# Mutating an antibody Fv against an Algoriphagus acyl carrier protein

The target was an acyl carrier protein from Algoriphagus: MKGIIKKSKIMISVFREFGIPITGTKKFRQFYSDIPVDKIYVEGILFELECRLGVTLEDSVNEQIHSPLDVIMAFKAKALA

The starting antibody Fv, numbered sequentially along each chain, was: VH: QVQLQESGPGLVKPSETLSLTCTVSGFSLSRVNIHWVRQAPGKGLEWLGVIYGSRGTRYNTPFTSRLTISVDTSKNQFSLKLSSVTAADTAVYYCARFDFLGFDHWGQGTLVTVSS VL: EIVLTQSPDFQSVTPKEKVTITCRASQSVDDLLHWYQQKPDQSPKLLIKHASTLLSGIPSRFSGSGSGTDFTLTINSLEAEDAATYYCQQIFSSSRTFGQGTKLEIK

Backbone model:
């Protein structure tokens, strides 16, 4: 329980630092269209999460990141490994 | 092997712009982060800023008006420019990359002296 | 803006002694705090990540503890090679700020 809550707080904090709202349905919005940021900006979000969560994403998972929800699910899945 | 090496002039005049480069090798630029940290003689470490990939920067608050961090991906080079320097900017300047699992990849540092 | 304050600023120590260094954050940083060692004329070296996780290759006499605002680095049975300056660093935000440092000298 504590680990899941802490990881959720870390994810919320990183998205806030990068100015991307993820509340409610906003987490379903698509990067590069609904959210007009570039790939390098998204790579920065992924890096900060990897650093703070102490995990790395595989390139195949990274290629399937299209929304904030995808980021959240990818790091939740990595944490179970 | 991951390697970082700083280079630049050893001496800069007051009010001018300090310019440094960090040449990197041994890793992909797609997930790269390069931090700049400085250390004045006999003083502690001061974090200056970070760049993620080819852009996307964060600067330490006191430096937001004077600091520019950039990258030239064709040369695998990251750059730092600090404008309007004074003697207080005399320091050893480091570039460093943080790894995903905790990391300790620092350049060897380069001394920049601000003197008239 | 997160400020890290270390204590003491310096300490002269005898080999084999237990040494404790503290770091206090101006706000909670959870366990997102690193410890670095810097020897003279060298770049800093990461010792401990996330408050308490010892990096591979670091001697087991080093340990870290704490969360929130109060953190401790401990060296159990100091060795002469441990003479260095030690820094805490928060990674709670992208601003990666450092504490002011603690210098350890051998008597």
């Amino acid at each position: 329980m504590k680990g899941i809550i802490k990881k959720s707080k870390i994810m919320i904090s990183v998205f806030r630092e990068f100015g991307i709202p993820i509340t409610g349905t906003k987490k379903f919005r698509q990067f590069y269209s609904d959210i007009p940021v570039d790939k390098i900006y998204v790579e920065g979000i992924l890096f900060e999460l990897e650093c703070r969560l102490g995990v790395t994403l595989e390139d195949s998972v990274n290629e399937q990141i299209h929304s904030p929800l995808d980021v959240i699910m990818a790091f939740k899945a990595k944490a179970l490994a | 092997q991951v390697q970082l090496q700083e280079s630049g002039p050893g001496l800069v005049k007051p009010s001018e712009t300090l310019s440094l480069t960090c040449t990197v090798s041994g890793f992909s630029l797609s997930r790269v982060n390069i931090h700049w940290v400085r250390q004045a003689p006999g003083k502690g470490l001061e974090w200056l800023g970070v760049i993620y990939g080819s852009r996307g920067t964060r600067y330490n608050t006191p430096f937001t008006s004077r600091l520019t961090i950039s990258v030239d991906t064709s040369k695998n080079q990251f750059s730092l420019k600090l404008s309007s320097v004074t003697a207080a900017d005399t320091a050893v300047y480091y570039c460093a990359r943080f790894d995903f699992l905790g990391f300790d990849h620092w350049g060897q540092g380069t001394l920049v002296t601000v003197s008239s | 803006e997160i400020v890290l304050t270390q204590s003491p600023d310096f300490q002269s120590v005898t080999p084999k002694e237990k040494v404790t260094i503290t770091c206090r954050a101006s706000q909670s940083v959870d366990d997102l705090l690193h410890w670095y060692q810097q020897k003279p004329d060298q770049s800093p070296k990461l010792l401990i990540k996330h408050a308490s996780t010892l990096l591979s290759g670091i001697p087991s006499r080093f340990s870290g503890s704490g969360s929130g605002t109060d953190f401790t680095l401990t060296i159990n049975s100091l060795e002469a090679e441990d003479a260095a300056t030690y820094y805490c660093q928060q990674i709670f935000s992208s601003s990666r700020t450092f504490g002011q440092g603690t210098k350890l000298e051998i008597k």

All structures and outcomes described here are a model's predictions, plausible but untested by experiment.

## Round 1: VH G53->F and VL D31->Q

Pairing VH G53->F in CDR-H2 with VL D31->Q in CDR-L1 gave a design that ranked lower than the starting Fv, which remained the parent. VH G53 had grazed the target's I40, while VL D31 had formed a salt bridge with its K6. The variant could not be placed reliably. Either crowding from the new ring or loss of the charge pair could have been responsible.

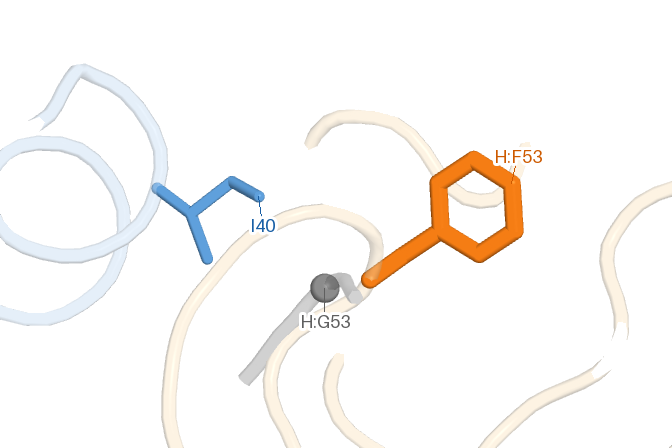
VH G53->F overlaid on the parent's pose near target I40, with the old side chain in gray, the new one in orange and target residues in blue. These views use one predicted model apiece and draw its polar contacts as dashes; the text counts only contacts that most of the models share.

## Round 2: VH R31->Q and VH L101->W

With VH R31->Q in CDR-H1 and VH L101->W in CDR-H3, the Fv underperformed in silico. The arginine had made a salt bridge with target E50, and the leucine had just reached target G54. No dependable pose emerged, but glutamine cannot supply that charge, and tryptophan may have needed more room than was available.

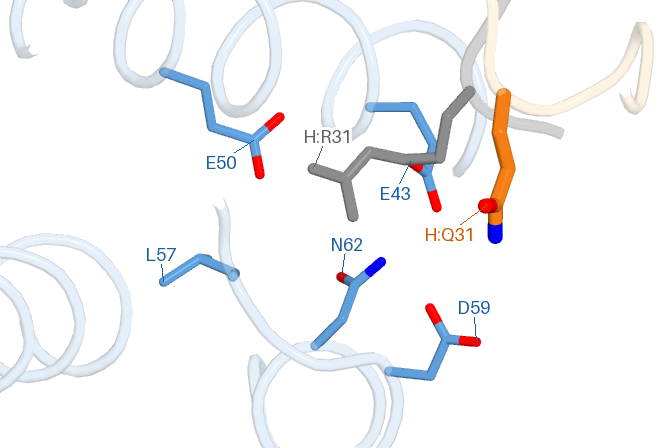
VH R31->Q overlaid on the parent's pose, with target E43, E50, L57, D59 and N62.

## Round 3: VH L101->G and VL S94->E

VH L101->G, together with VL S94->E in CDR-L3, ranked below the parent. The serine had hydrogen-bonded to target E17 through both backbone and side chain, so a glutamate there risked repulsion between acids. Glycine, meanwhile, removed the side chain that had brushed target G54. With the variant's pose uncertain, both explanations were tentative.

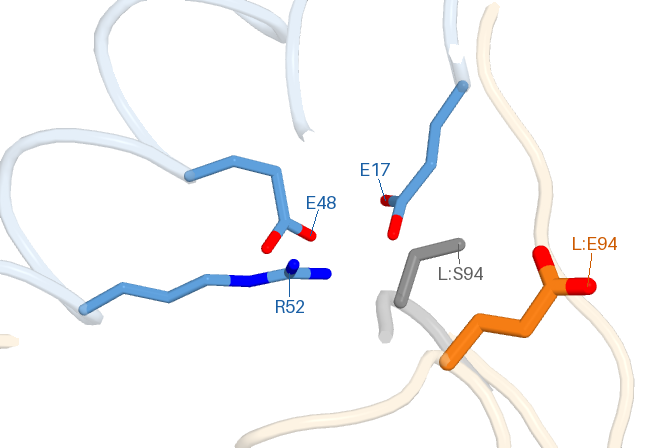
VL S94->E beside target E17, E48 and R52.

## Round 4: VH Y52->F and VH S54->G

The CDR-H2 mutations VH Y52->F and VH S54->G underperformed the parent in silico. The tyrosine had rested against target F18, G44, F47 and E48 and hydrogen-bonded to E48, whereas the serine only skimmed target I40. The model found no convincing arrangement for this variant. Phenylalanine keeps the ring but lacks the hydroxyl, and the added glycine may have loosened the loop.

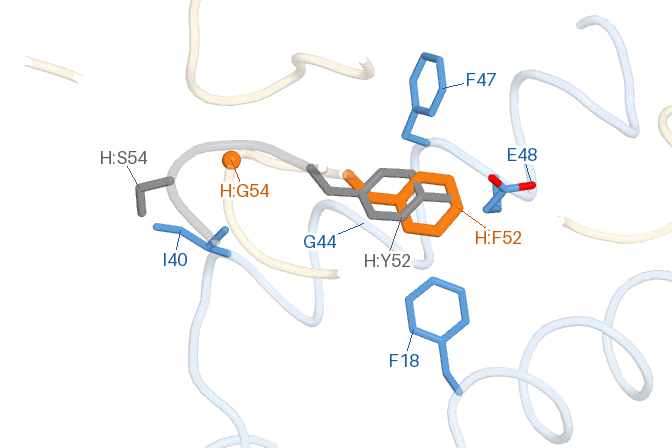
VH Y52->F and VH S54->G, with target F18, I40, G44, F47 and E48.

## Round 5: VH Y52->L and VL S93->H

Combining VH Y52->L with VL S93->H lowered the ranking. VL S93 had only marginal contact with target E17 and R52, which made the well-packed tyrosine the likelier loss, since leucine offers neither a flat ring nor a hydrogen bond to target E48. There was no trustworthy pose against which to check this.

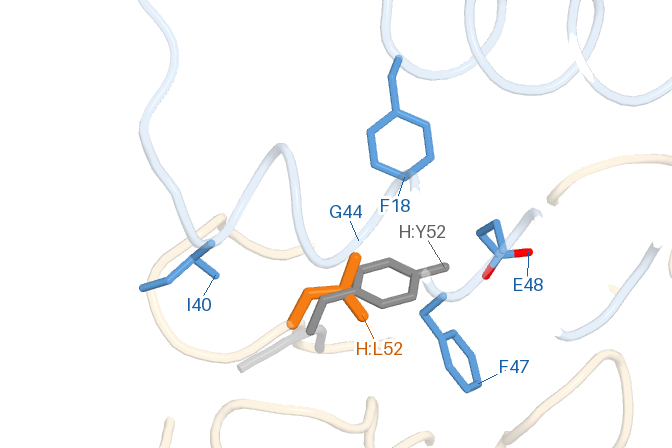
VH Y52->L overlaid on the parent's pose, among target F18, I40, G44, F47 and E48.

## Round 6: VH Y52->N and VH R55->W

The variant carrying VH Y52->N and VH R55->W ranked lower than the parent. Its position on the target was unresolved. Asparagine can form hydrogen bonds but was probably too short to cover the tyrosine's patch, and a rigid tryptophan may have fitted poorly where the flexible arginine had lain against target I40.

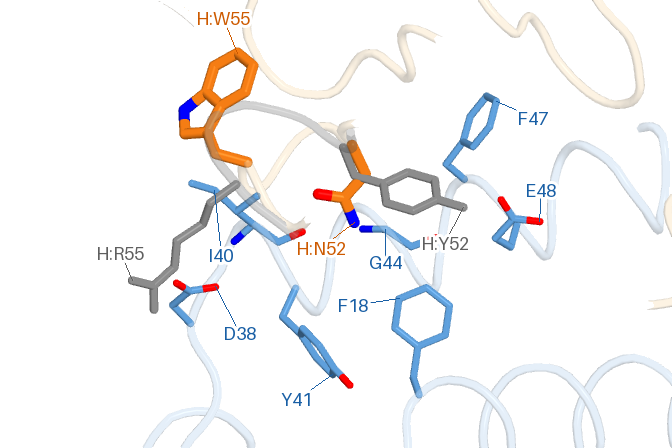
VH Y52->N and VH R55->W overlaid on the parent's pose, with target residues including F18, I40, F47 and E48.

## Round 7: VH V32->A and VL S94->I

VH V32->A and VL S94->I together outperformed the starting Fv in silico, and this design became the parent. VL I94 kept the backbone hydrogen bond to target E17 and traded the serine's side-chain bond for packing against target E17, F18 and E48. Isoleucine plausibly suited the phenyl ring and the carbon stems of the glutamates. VH position 32 had no stable target contact before or after, though an indirect contribution was possible.

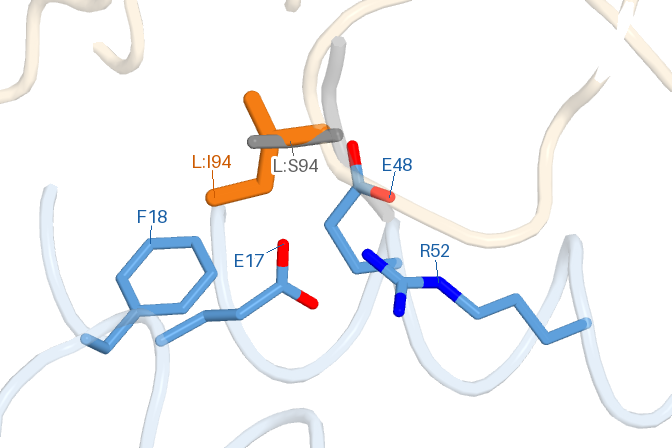
VL S94->I, with target E17, F18, E48 and R52.

## Round 8: VH S54->T and VL I94->Q

Adding VH S54->T and VL I94->Q left the design ranked far below its new parent. In that parent, VH S54 hydrogen-bonded to target D38, and VL I94 sat against target E17, F18 and E48. The variant had no reliable pose. Threonine's extra methyl may have disturbed the bond, while polar glutamine may have been a poor substitute for the hydrophobic packing.

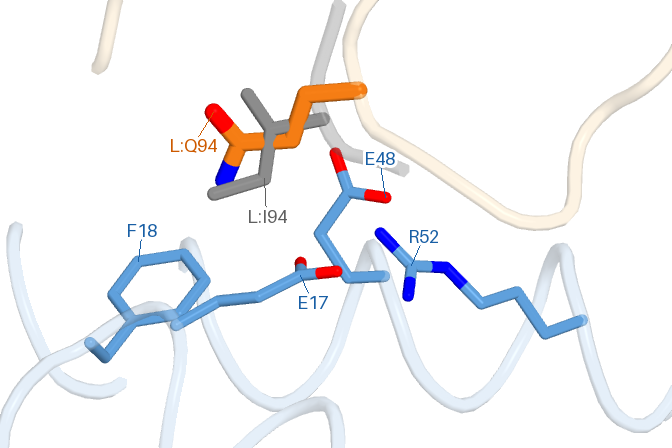
VL I94->Q, with target E17, F18, E48 and R52.

## Round 9: VH N33->M and VL V29->I

VH N33->M in CDR-H1 and VL V29->I in CDR-L1 produced a higher-ranking design, and both were carried forward. The asparagine had packed against target F47, and methionine reached target G44 as well. A flexible, nonpolar side chain seemed suited to this helix face, where glycine leaves room beside an aromatic ring. Neither residue at VL position 29 steadily touched the target.

Nearby, VH Y52 gained contact with target Y41 while losing G44 and E48, hydrogen bond included. VH L101 also came to rest on target T56.

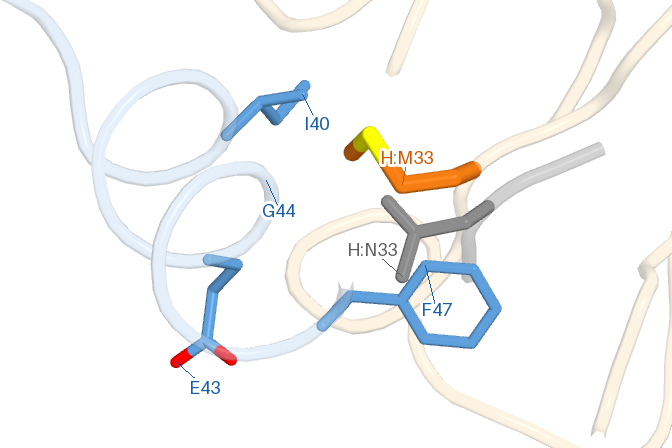
VH N33->M beside target I40, E43, G44 and F47.

## Round 10: VH G53->S and VH S54->T

The neighboring mutations VH G53->S and VH S54->T underperformed in silico. Like the glycine before it, VH S53 only brushed target D38, I40 and Y41. VH S54, however, had hydrogen-bonded to target D38 through backbone and side chain, and threonine held no lasting contact. That loss was the likeliest cause, although VH F100 also slipped off target V55.

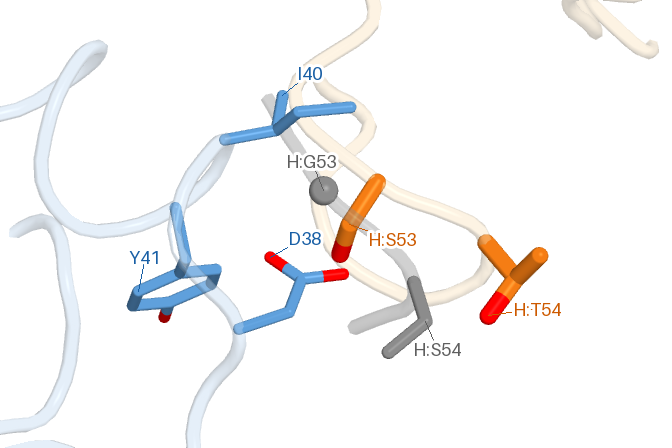
VH G53->S and VH S54->T, with target D38, I40 and Y41.

## Round 11: VH G53->V and VH F98->M

The ranking fell far lower with VH G53->V and the CDR-H3 mutation VH F98->M. Methionine packed against target C51, which the phenylalanine had only grazed, but valine lost the glycine's light contacts. VH S54 gave up its backbone bond to target D38, and VH M33 left target G44. VH Y52 exchanged target Y41 for packing and a hydrogen bond with E48. Branched valine may have distorted CDR-H2 enough to outweigh the gains.

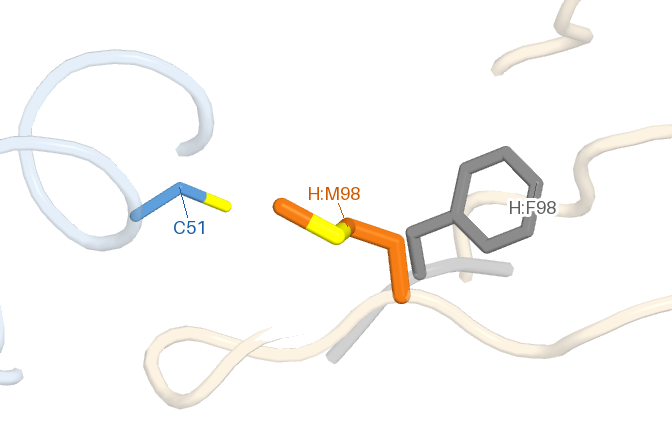
VH F98->M next to target C51.

## Round 12: VH R31->K and VH R58->F

An Fv with VH R31->K and VH R58->F outperformed the parent in silico and replaced it. VH R31 had by then formed a salt bridge with target E43, which lysine scarcely reached. In CDR-H2, VH R58 had been in faint contact with target E17, whereas phenylalanine packed against target F18. VH Y52 moved from target Y41 back to G44 and E48, restoring its hydrogen bond. The added packing around target F18 plausibly more than repaid the lost salt bridge, though neither mutation was tested alone.

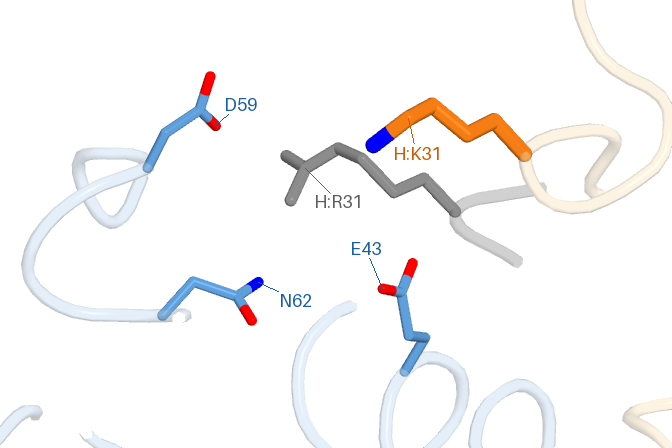
VH R31->K, with target E43, D59 and N62.

## Round 13: VL F92->L and VL S93->D

VL F92->L and VL S93->D, both in CDR-L3, underperformed by a wide margin in silico. Leucine kept the backbone hydrogen bond to target R52, and aspartate, like serine, only skimmed target E17 and R52, so the local contacts did not explain the drop. Farther away, VH F100 lost its packing against target E50 and T56, suggesting an indirect effect.

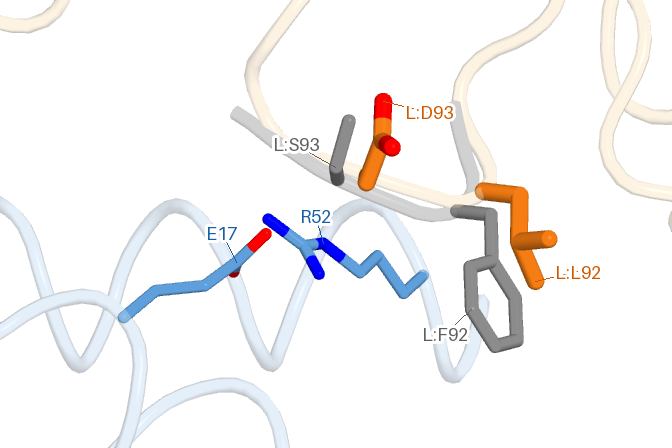
VL F92->L and VL S93->D beside target E17 and R52.

## Round 14: VH R55->G and VH F98->E

With VH R55->G and VH F98->E, the design ranked lower. Glycine gave up the arginine's packing against target Y41, while glutamate turned a faint contact with target C51 into a closer one. VH S54 lost its bonds to target D38 and leaned on I40 instead, and VH F100 left target E50. These losses apparently outweighed the gains, which included a hydrogen bond from VL H50 to the backbone of target R52.

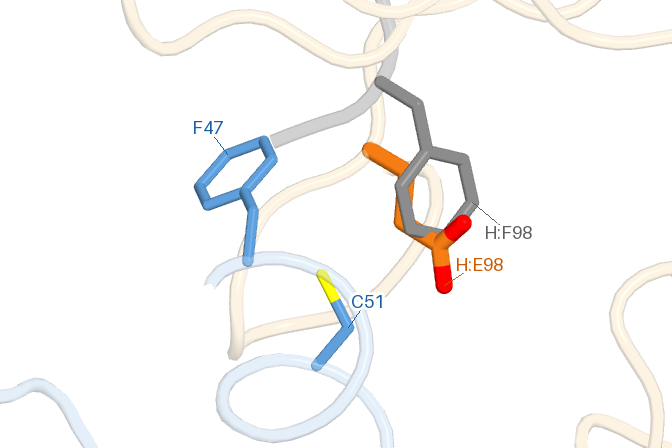
VH F98->E, with target F47 and C51.

## Round 15: VH F98->E and VL S93->G

VH F98->E, this time paired with VL S93->G, ranked far lower than the parent. The glutamate packed against target F47, which phenylalanine had merely brushed, but sat close to the like-charged target E48. VL position 93 still made only glancing contacts, and VH F100 lost target C51. Charge repulsion and a more flexible CDR-L3 could both have contributed.

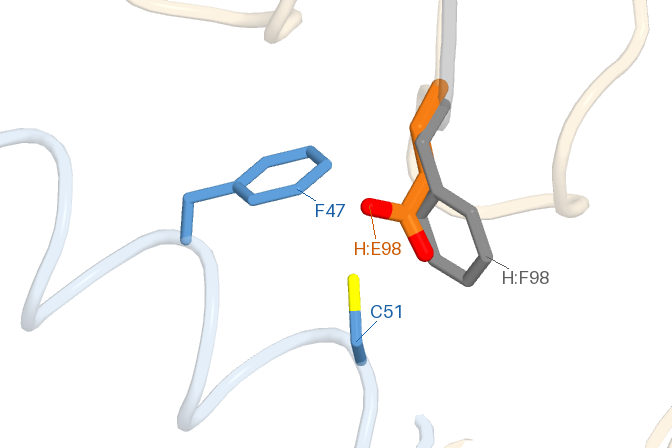
VH F98->E in this variant, with target F47 and C51.

## Round 16: VH Y52->W and VL L32->D

The combination of VH Y52->W and VL L32->D greatly underperformed in silico. The tyrosine had fitted against target F18, G44 and E48, hydrogen-bonding to the last, and the CDR-L1 leucine had packed along target R52. No credible pose was found. Tryptophan may have been too large, and any attraction between aspartate and target R52 may not have replaced the leucine's packing.

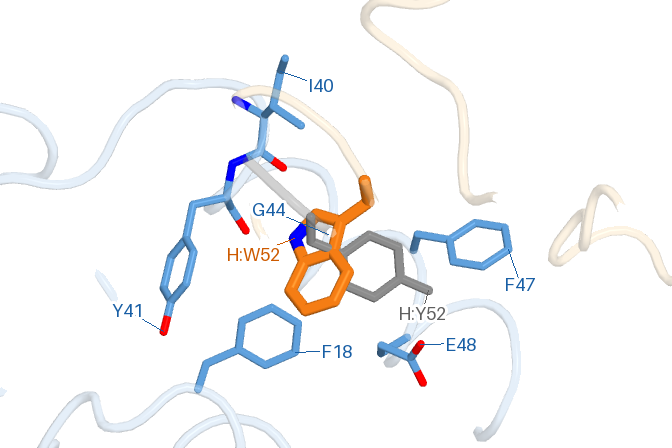
VH Y52->W overlaid on the parent's pose, with target residues including F18, G44, F47 and E48.

## Round 17: VH Y52->V and VL I94->R

Introducing VH Y52->V and VL I94->R gave a design that ranked far below the parent. Both original residues had packed against target F18 and E48, and the variant could not be positioned with any certainty. Valine probably left a gap, while arginine, despite the nearby acids, may have been a poor fit for the isoleucine's site.

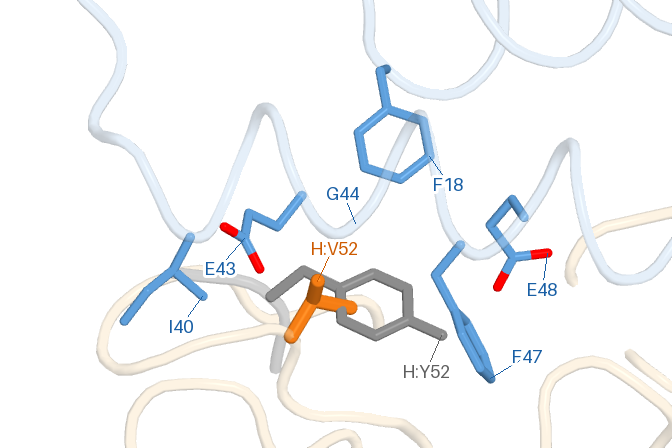
VH Y52->V overlaid on the parent's pose, with target residues including F18, G44, F47 and E48.

## The final design

The best design came from round 12, with VH R31->K, V32->A, N33->M and R58->F, plus VL V29->I and S94->I. It ranked far higher than the starting Fv, and its interface was predicted with moderate confidence.

Its sequence was: VH: QVQLQESGPGLVKPSETLSLTCTVSGFSLSKAMIHWVRQAPGKGLEWLGVIYGSRGTFYNTPFTSRLTISVDTSKNQFSLKLSSVTAADTAVYYCARFDFLGFDHWGQGTLVTVSS VL: EIVLTQSPDFQSVTPKEKVTITCRASQSIDDLLHWYQQKPDQSPKLLIKHASTLLSGIPSRFSGSGSGTDFTLTINSLEAEDAATYYCQQIFSISRTFGQGTKLEIK

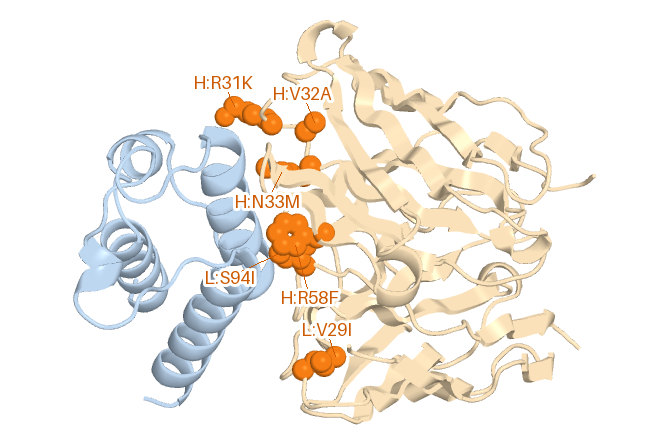
The final complex, with the target in pale blue, the binder in pale orange and side chains that differ from the start as orange spheres.

## What this target wants from a binder

The predictions favor nonpolar packing around target F18 and the helix bearing G44, F47 and E48. That means isoleucine at VL 94, phenylalanine at VH 58, methionine at VH 33 and tyrosine at VH 52. Every variant replacing that tyrosine ranked lower, although its hydrogen bond to target E48 did not by itself track the ranking. VH F100 extends the packing across target E50, C51 and T56, while VH R55 lies against target Y41 and VL L32 against target R52.

Around this core, the favored designs keep specific polar contacts. A small serine at VH 54 hydrogen-bonds to target D38, VL D31 pairs with target K6, and VL R96 pairs with target E48 despite lying near R52. VL H50 bonds to the backbone of target C51, and the backbone of VL F92 to target R52.

The predictions disfavor replacing glycine at VH 53, disturbing VH S54, putting long polar or charged side chains at VL 94, and adding acids at VH 98, VL 32 or VL 93. Because the mutations always came in pairs, each of these single-position preferences remains an inference.